Q: The target is a DUF4258 domain-containing protein from Candidatus Diapherotrites: MQTVCWTAHAQLRFAEKAAKYGINYGDIEMEVVRQKVRLREPGKDKFKTIFKVLNCFLTVVKVERKNLVHVLTLWESNENEVNKWRKTVK

The starting binder is a 122-residue nanobody: QVQLVESGGGLVQAGGSLRLSCAASGRPISNYYLGWFRQAPGKERDIVAAIGGSGSGTYYADSVKGRFTISRDNAKNTVYLQMNSLKPEDTAVYYCNADKYEGNSLDYEDSWGQGTQVTVSS

Predicted complex (target, then binder):
Amino acid sequence: MQTVCWTAHAQLRFAEKAAKYGINYGDIEMEVVRQKVRLREPGKDKFKTIFKVLNCFLTVVKVERKNLVHVLTLWESNENEVNKWRKTVK
Amino acid sequence: QVQLVESGGGLVQAGGSLRLSCAASGRPISNYYLGWFRQAPGKERDIVAAIGGSGSGTYYADSVKGRFTISRDNAKNTVYLQMNSLKPEDTAVYYCNADKYEGNSLDYEDSWGQGTQVTVSS
Repeated sequence: MQTVCWTAHAQLRFAEKAAKYGINYGDIEMEVVRQKVRLREPGKDKFKTIFKVLNCFLTVVKVERKNLVHVLTLWESNENEVNKWRKTVK
Repeated sequence: QVQLVESGGGLVQAGGSLRLSCAASGRPISNYYLGWFRQAPGKERDIVAAIGGSGSGTYYADSVKGRFTISRDNAKNTVYLQMNSLKPEDTAVYYCNADKYEGNSLDYEDSWGQGTQVTVSS
């Protein structure tokens, strides 16, 4: 079981999405650990995950450690990211 | 660059109220996403409340919903946190943050105040 930690910037990005869509931390943390779509990003141990929560798609950028995931930021997924999700998950 | 200075902290009895202010200078806050964070000794800094630009919504952590209210006055370039029904567990240093972020990237600019202490006695 991995612990999910959030940078201050990521917490603000979460707050924005929570205000807009009613998403909570648990919804995102479950998908970040599940990570059905996981893409390597430039940088050490840095990954993107793409997932659907409620009625929107979110992209999270994170750094992975042994028992820890550190969320750096998140945004509403663009069309290319949604398409990667559709090709992988469906 | 925006500079932020918090004020309004202090010692208050449980059940009491305080109003924190965050005065900004250097740039208008109207286009920033603004937040109040708090940090208790030995704990990480956690978001308490946030408010977006014009027409954006507000966010409150579950632990403060119904008790705290964030607001902004763009004409005074100031952000406020009204804290009512204060509890000992609200004791922390409170920080104001302004975050300017215009894209899907890891690049952003933010600014922090130096913090103001809030102590709630039982």

How does it sit on the target?

A: Every structure and binding effect here comes from computation, not experiment. Numbering is sequential along each chain, not an antibody scheme.

The binder's framework residues Phe37, Arg45, Ile47 and Trp112 meet the target's helical Ala8, Gln11 and Leu12. From the binder's loops, Tyr33, Tyr59, Asp99, Tyr101 and Tyr108 cover the target between His9 and Ala18, while Asn104 and Leu106 reach its strands.

Q: Binder Tyr59, in CDR2, rests on target Phe14, Ala15 and Ala18. How does Y59F compare with the template, meaning the best design so far?

A: It probably underperforms by a wide margin, with no reliable placement on the target. The swap removes only a hydroxyl, and the contacts don't explain the drop.

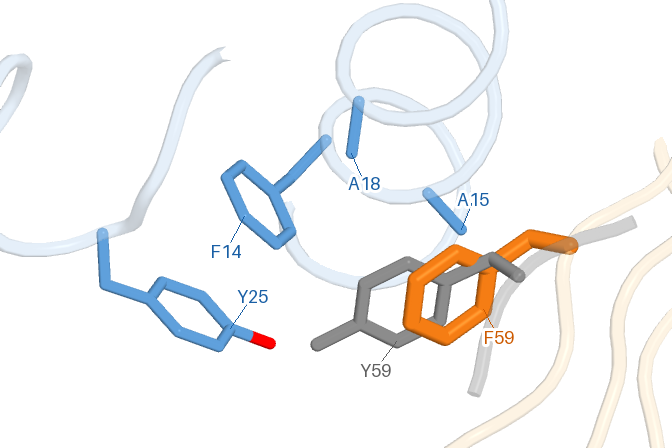
Y59F near target Phe14, Ala15, Ala18 and Tyr25, with the old side chain gray, the new one orange and target residues blue. In every panel, a dashed line is a polar contact in that particular model; only those that persist from model to model count as bonds in the text.

Q: Binder Gly52, also in CDR2, has no steady contact. If we make G52F, do we lose affinity?

A: No, we are predicted to gain it, and this becomes the template. Phe52 lies against target Ala15, Glu16 and Ala19. Small alanines leave a shallow surface on a helix, which a broad ring probably covers well.

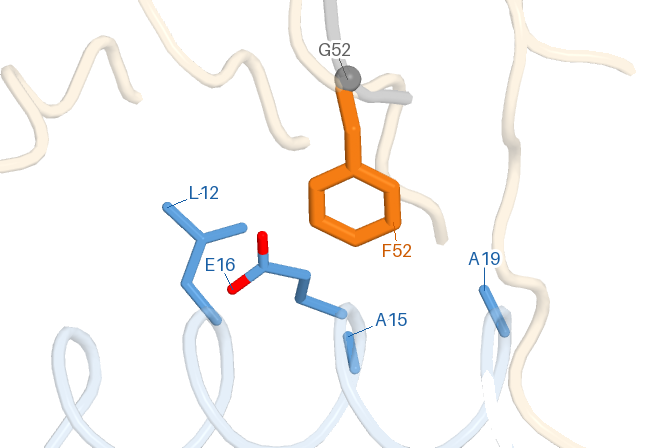
G52F beside target Leu12, Ala15, Glu16 and Ala19.

Q: Binder Ala50, in CDR2, grazes target Leu12 and Ala15. How does A50F fare?

A: Worse, by prediction, so Ala50 stays. Binder Phe50 and Phe52 both press on target Leu12, but binder Ile47 loses it. The added ring may displace packing that already works.

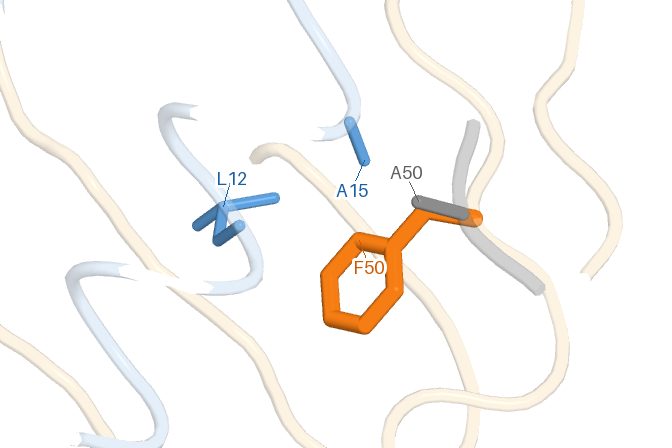
A50F beside target Leu12 and Ala15.

Q: Binder Leu106, in CDR3, sits against target Lys46, Val61, Leu72 and Thr73. True or false: L106Y weakens binding.

A: False; predicted binding barely shifts, and the template stands. Tyr106 hydrogen-bonds to target Glu41 and keeps Lys46 and Val61 but gives up Leu72 and Thr73, apparently an even trade.

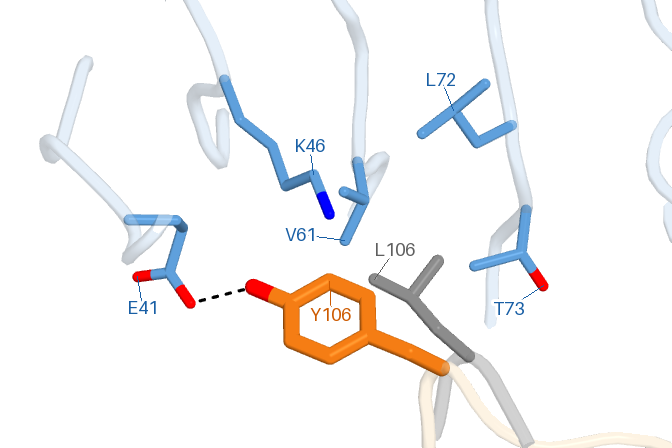
L106Y among target Glu41, Lys46, Val61, Leu72 and Thr73.

Q: In the binder's CDR3, Asn104 touches target Trp75 and Tyr108 touches target His9. Does N104V with Y108T retain less affinity?

A: Yes, it is predicted to retain less. Val104 still meets Trp75, but Thr108 has no lasting contact, and binder Tyr101 leaves target Arg13. Losing the ring against His9 may matter, though this trial cannot separate the swaps.

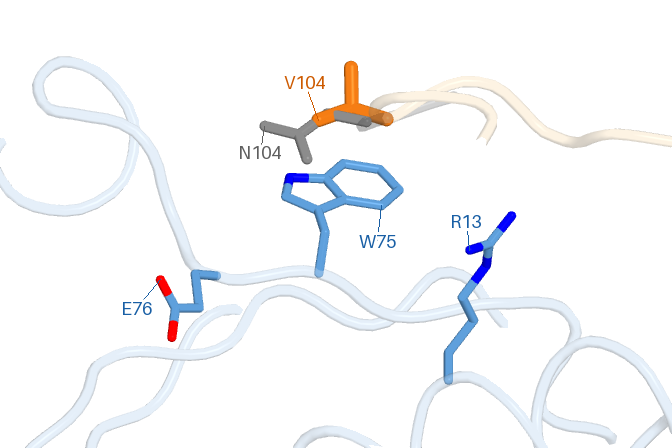
N104V with target Arg13, Trp75 and Glu76.

Q: Binder Thr58, in CDR2, only brushes target Ala19. Does T58Y help or hurt when paired with Y108N, which replaces that ring on His9?

A: The pair is predicted to hurt. Tyr58 stays marginal, Asn108 misses His9, and binder Leu106 loses target Leu72. Both trials that remove Tyr108 suffer, which suggests its ring is useful without isolating it.

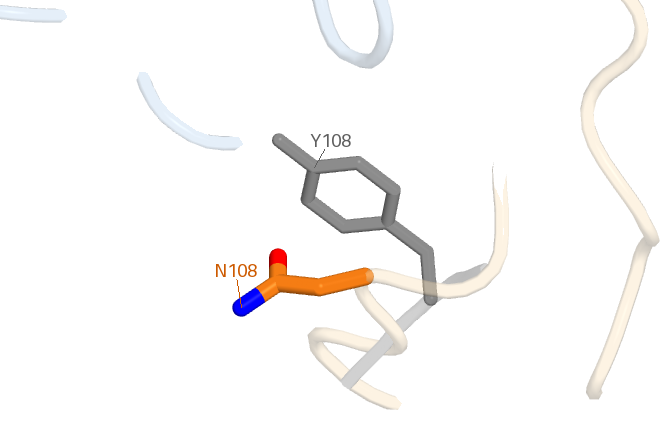
Y108N, with the old binder laid onto the new pose and no target residue close enough to draw.

Q: Binder Gly35, in CDR1, is just within reach of target Leu12. Evaluate G35F against the template.

A: It probably underperforms severely, and no dependable bound arrangement emerges. Other binder side chains already surround Leu12, so there may be no room for a ring.

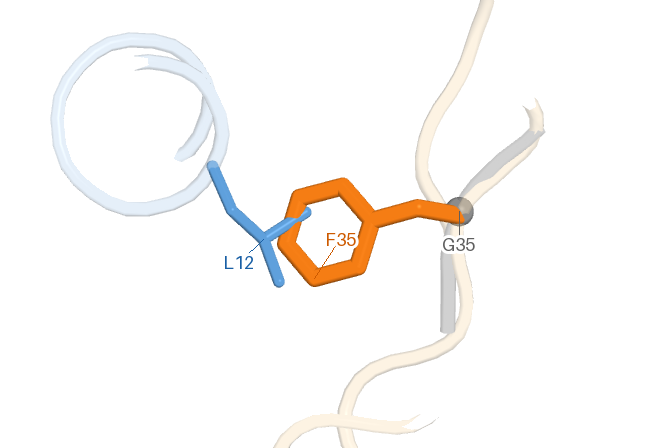
G35F near target Leu12, with the variant laid onto the earlier design's pose.

Q: Binder Gly53, in CDR2, makes no consistent contact. If we make G53S, do we lose affinity?

A: No, predicted affinity is kept. Ser53 doesn't engage the target either, which probably explains the tie. The template keeps glycine.

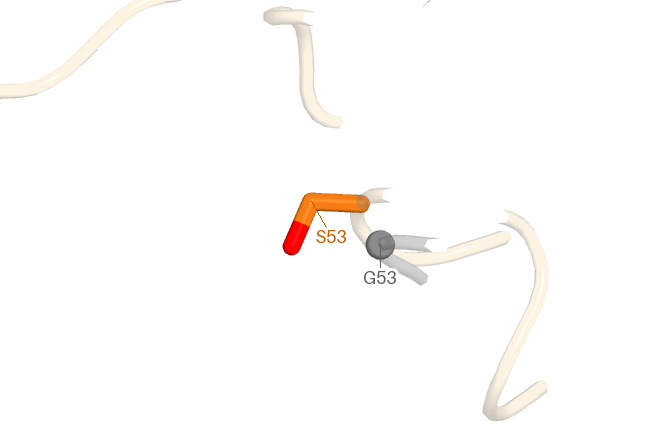
G53S, with no target residue near enough to show.

Q: Binder Tyr101, in CDR3, leans on target Arg13 in the template. Briefly, how does Y101Q fare?

A: It fares better in the prediction and is carried forward. Gln101 packs against target His9 and Arg13 and hydrogen-bonds to His9 and Thr73. Its flexible amide seems to suit this polar spot, bridging helix and strand.

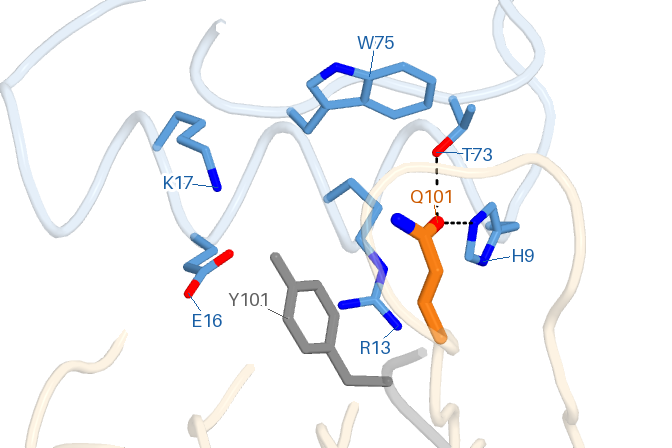
Y101Q with target residues including His9, Arg13 and Thr73.

Q: Binder Phe52 covers target Ala15, Glu16 and Ala19, and binder Asn104 meets target Trp75. True or false: F52M with N104D weakens binding.

A: True, predicted binding becomes far weaker. Met52 keeps Ala15 and Glu16 but loses Ala19, while Asp104 stays on Trp75. Poorer helix coverage, a charge beside the tryptophan, or both could be responsible.

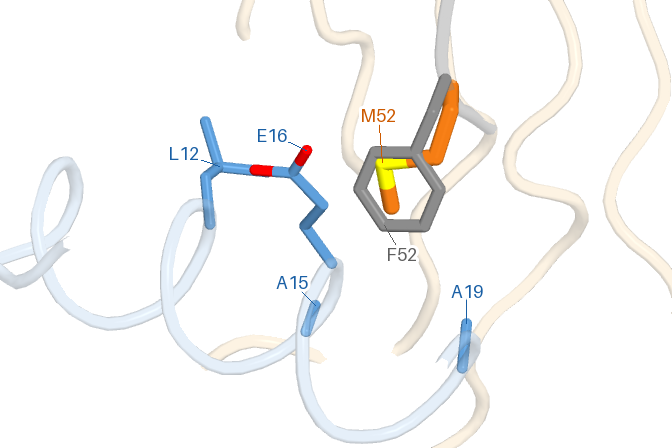
F52M beside target Leu12, Ala15, Glu16 and Ala19.

Q: Binder Tyr33, in CDR1, contacts target Leu12, Arg13 and Glu16, hydrogen-bonding to the last. Binder Glu102, in CDR3, has no steady partner. Does Y33D with E102K retain less affinity?

A: No, it is predicted to hold more, and both swaps enter the template. Asp33 keeps Leu12 and forms a salt bridge with Arg13, which may outweigh sitting near the negative Glu16. Lys102 finds no partner but could help through overall charge, so neither swap gets sole credit.

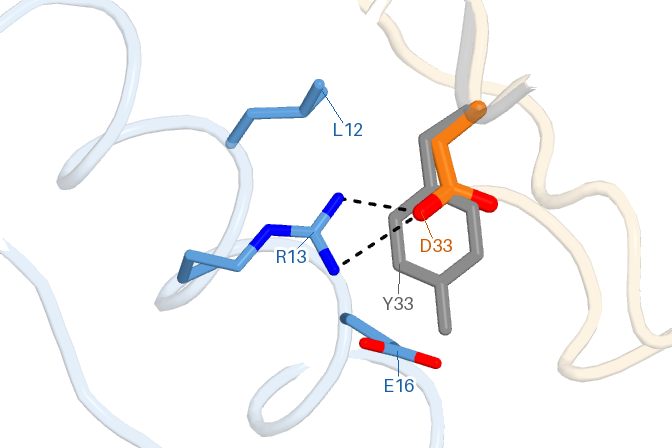
Y33D beside target Leu12, Arg13 and Glu16.

Q: Binder Thr58 skims target Ala19, and binder Ser105, in CDR3, skims target Thr73 and Trp75. Does T58L with S105M help or hurt?

A: Neither, by prediction, so the template holds. Leu58 remains peripheral. Binder Met105 and Leu106 pick up Trp75 as Asn104 loses it, and binder Gln101 loses its packing on target His9 and its bond to Thr73. Gains and losses plausibly cancel.

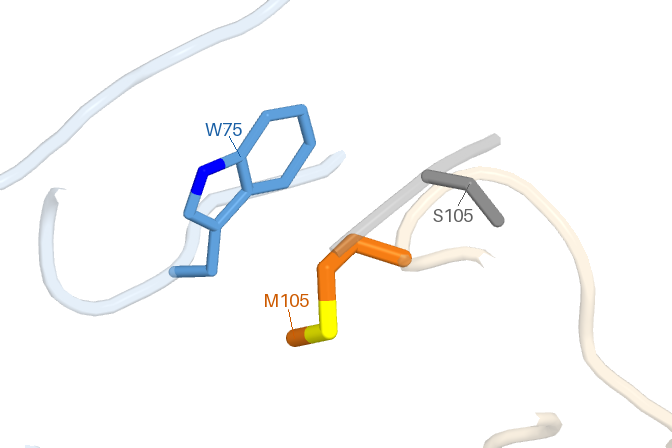
S105M beside target Trp75.

Q: Binder Tyr59 still rests on target Phe14, Ala15 and Ala18. Evaluate Y59F on the present template.

A: It probably matches the template, which keeps tyrosine. Phe59 makes the same contacts, so the hydroxyl looks dispensable here. The swaps adopted since the first trial may steady the interface enough to tolerate its loss.

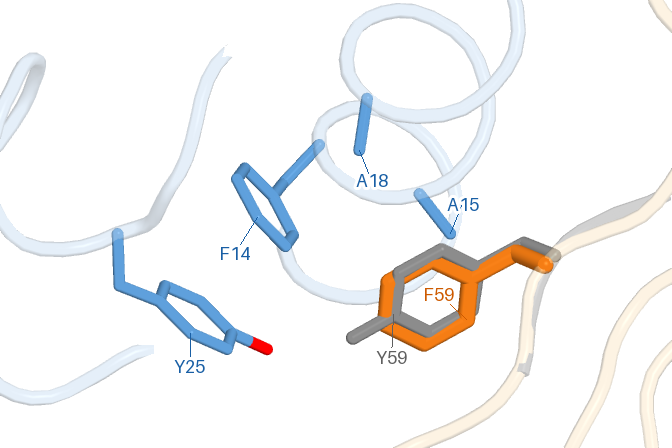
Y59F with target Phe14, Ala15, Ala18 and Tyr25.

Q: Binder Gln101 bonds to target His9 and Thr73 and lies against Arg13, while binder Ser105 grazes target Thr73 and Trp75. If we make Q101N and S105K, do we lose affinity?

A: No, computed affinity is about the same, and neither is adopted. Asn101 hardly reaches His9 or Arg13. Binder Lys105 and Leu106 gain Trp75, but Leu106 loses target Lys46, and binder Asn104 loses Trp75 and a bond to target Glu76's backbone. The new packing may compensate, though the contacts don't fully explain the tie.

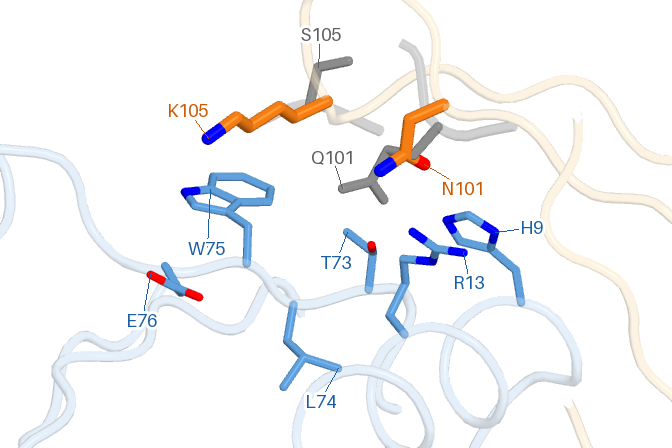
Q101N and S105K with target residues including His9, Arg13, Thr73 and Trp75.

Q: Binder Leu106 contacts target Lys46, Val61, Leu72 and Thr73. In short, how does L106E fare?

A: About equally, as modelled, so leucine stays. Glu106 keeps Lys46 and Val61 and forms a salt bridge with the lysine. That probably offsets the lost packing and the nearby negative charge of target Glu41.

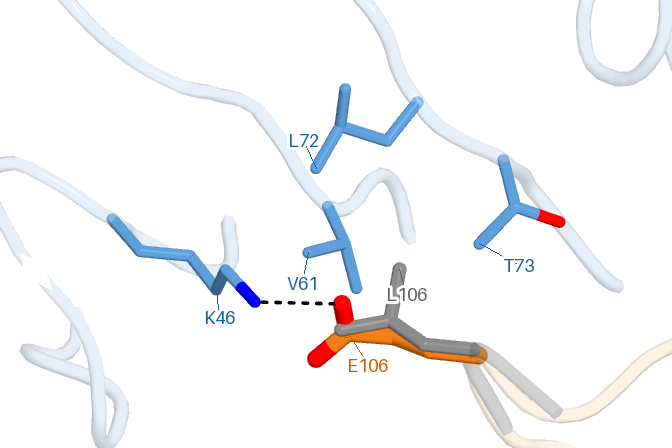
L106E among target Lys46, Val61, Leu72 and Thr73.

Q: Binder Tyr59 covers target Phe14, Ala15 and Ala18, and binder Gln101 engages target His9, Arg13 and Thr73. True or false: Y59D with Q101V weakens binding.

A: True, it is predicted to become weaker. Asp59 touches only Ala15, and Val101 only Arg13. Aspartate lacks the ring's nonpolar surface, and valine's side chain cannot hydrogen-bond, so either could contribute.

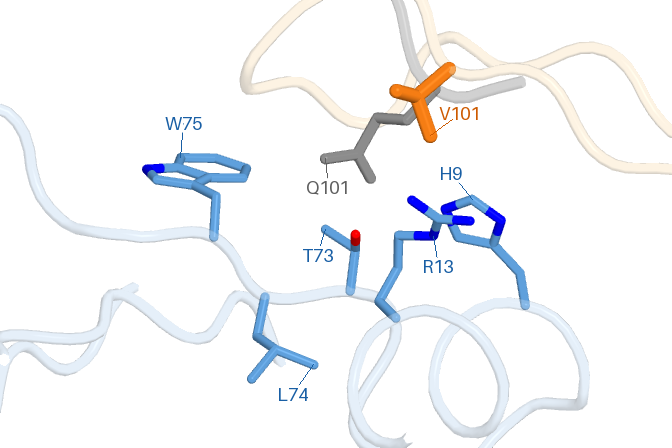
Q101V with target His9, Arg13, Thr73, Leu74 and Trp75.

Q: Binder Phe52 now spans target Leu12, Ala15, Glu16 and Ala19. Does F52A retain less affinity?

A: Yes, far less by prediction, and the binder has no trustworthy placement. A methyl group presumably cannot cover the stretch of helix that the ring does.

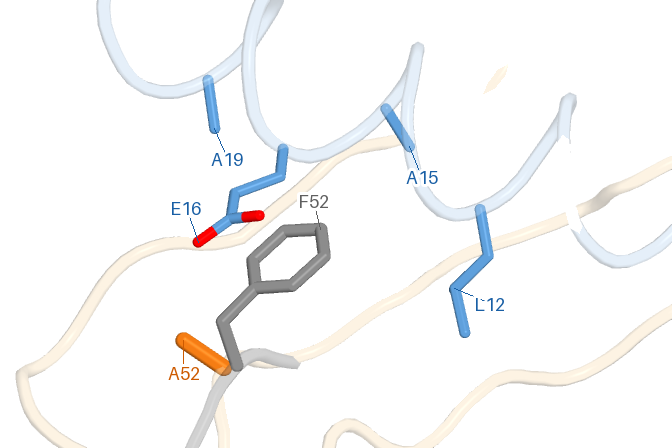
F52A near target Leu12, Ala15, Glu16 and Ala19, with the variant laid onto the earlier design's pose.

Q: Binder Thr58 still only brushes target Ala19. Does T58G help or hurt?

A: Neither, in the prediction, and threonine stays. Gly58 makes the same faint contact, suggesting this side chain contributes little.

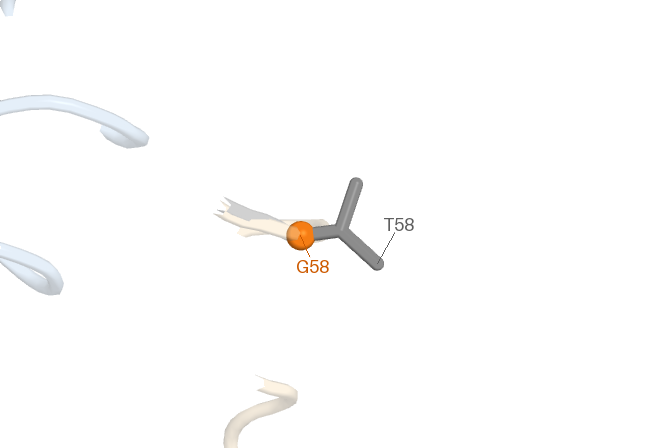
T58G, with no target residue close enough to appear.

Q: Binder Lys102 has no steady contact, while binder Asn104 touches target Trp75 and bonds to target Glu76's backbone. Evaluate K102Y with N104G.

A: It probably matches the template and isn't adopted. Tyr102 finds no partner, Gly104 merely grazes Trp75, and binder Asp33 loses target Leu12. Binder Gln101 gains a hydrogen bond to target Leu74's backbone, which may make up the difference.

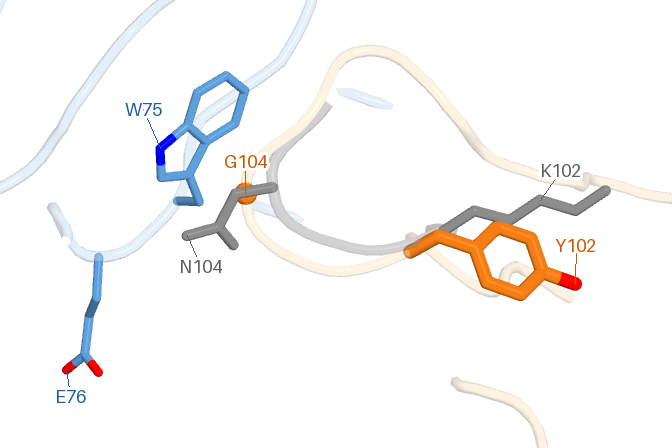
N104G and K102Y with target Trp75 and Glu76.

Q: Which design is best overall?

A: The one carrying G52F, Y101Q, Y33D and E102K. It is predicted to bind far better than the start, with a confidently modelled interface: QVQLVESGGGLVQAGGSLRLSCAASGRPISNYDLGWFRQAPGKERDIVAAIFGSGSGTYYADSVKGRFTISRDNAKNTVYLQMNSLKPEDTAVYYCNADKQKGNSLDYEDSWGQGTQVTVSS

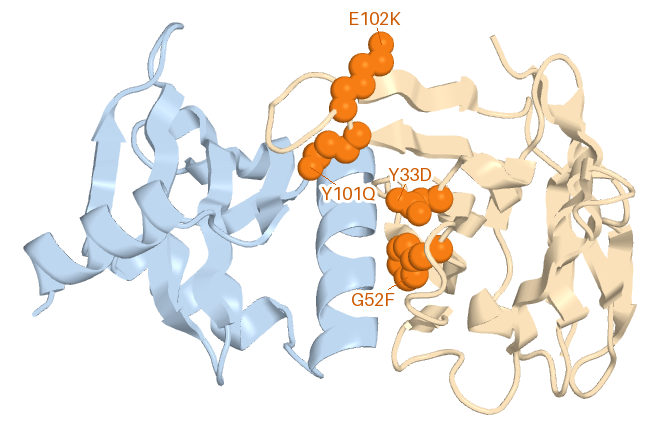
The whole final complex, with the target pale blue, the binder pale orange and side chains that differ from the start as orange spheres.

Q: What does this target want from a binder?

A: The predictions favor aromatic cover over the target's alanine-rich helical surface. Binder Phe52 is the clearest case, alongside a ring at 59, where tyrosine is safer because phenylalanine is tolerated only in the improved design. Binder Phe37, Arg45, Ile47 and Trp112 hold the target's Ala8, Gln11 and Leu12, though no trial varies them.

Around target His9, Arg13 and Thr73, the predictions favor polar partners: glutamine at binder 101, and aspartates at 33 and 99 facing the arginine. Asp33 is tested only together with Lys102, and Asp99 is never varied. The binder's Tyr108 ring also seems worth keeping against His9.

Toward the target's strands there is more latitude. Binder position 106 accepts leucine, tyrosine or glutamate about equally, apparently trading packing for polar bonds. Binder positions 53 and 58 lie at the margin and show no gain.

The predictions argue against shrinking binder Phe52 or putting rings at binder positions 35 and 50 beside target Leu12. Added bulk appears to pay where target surface is uncovered, and to cost where the interface is already filled.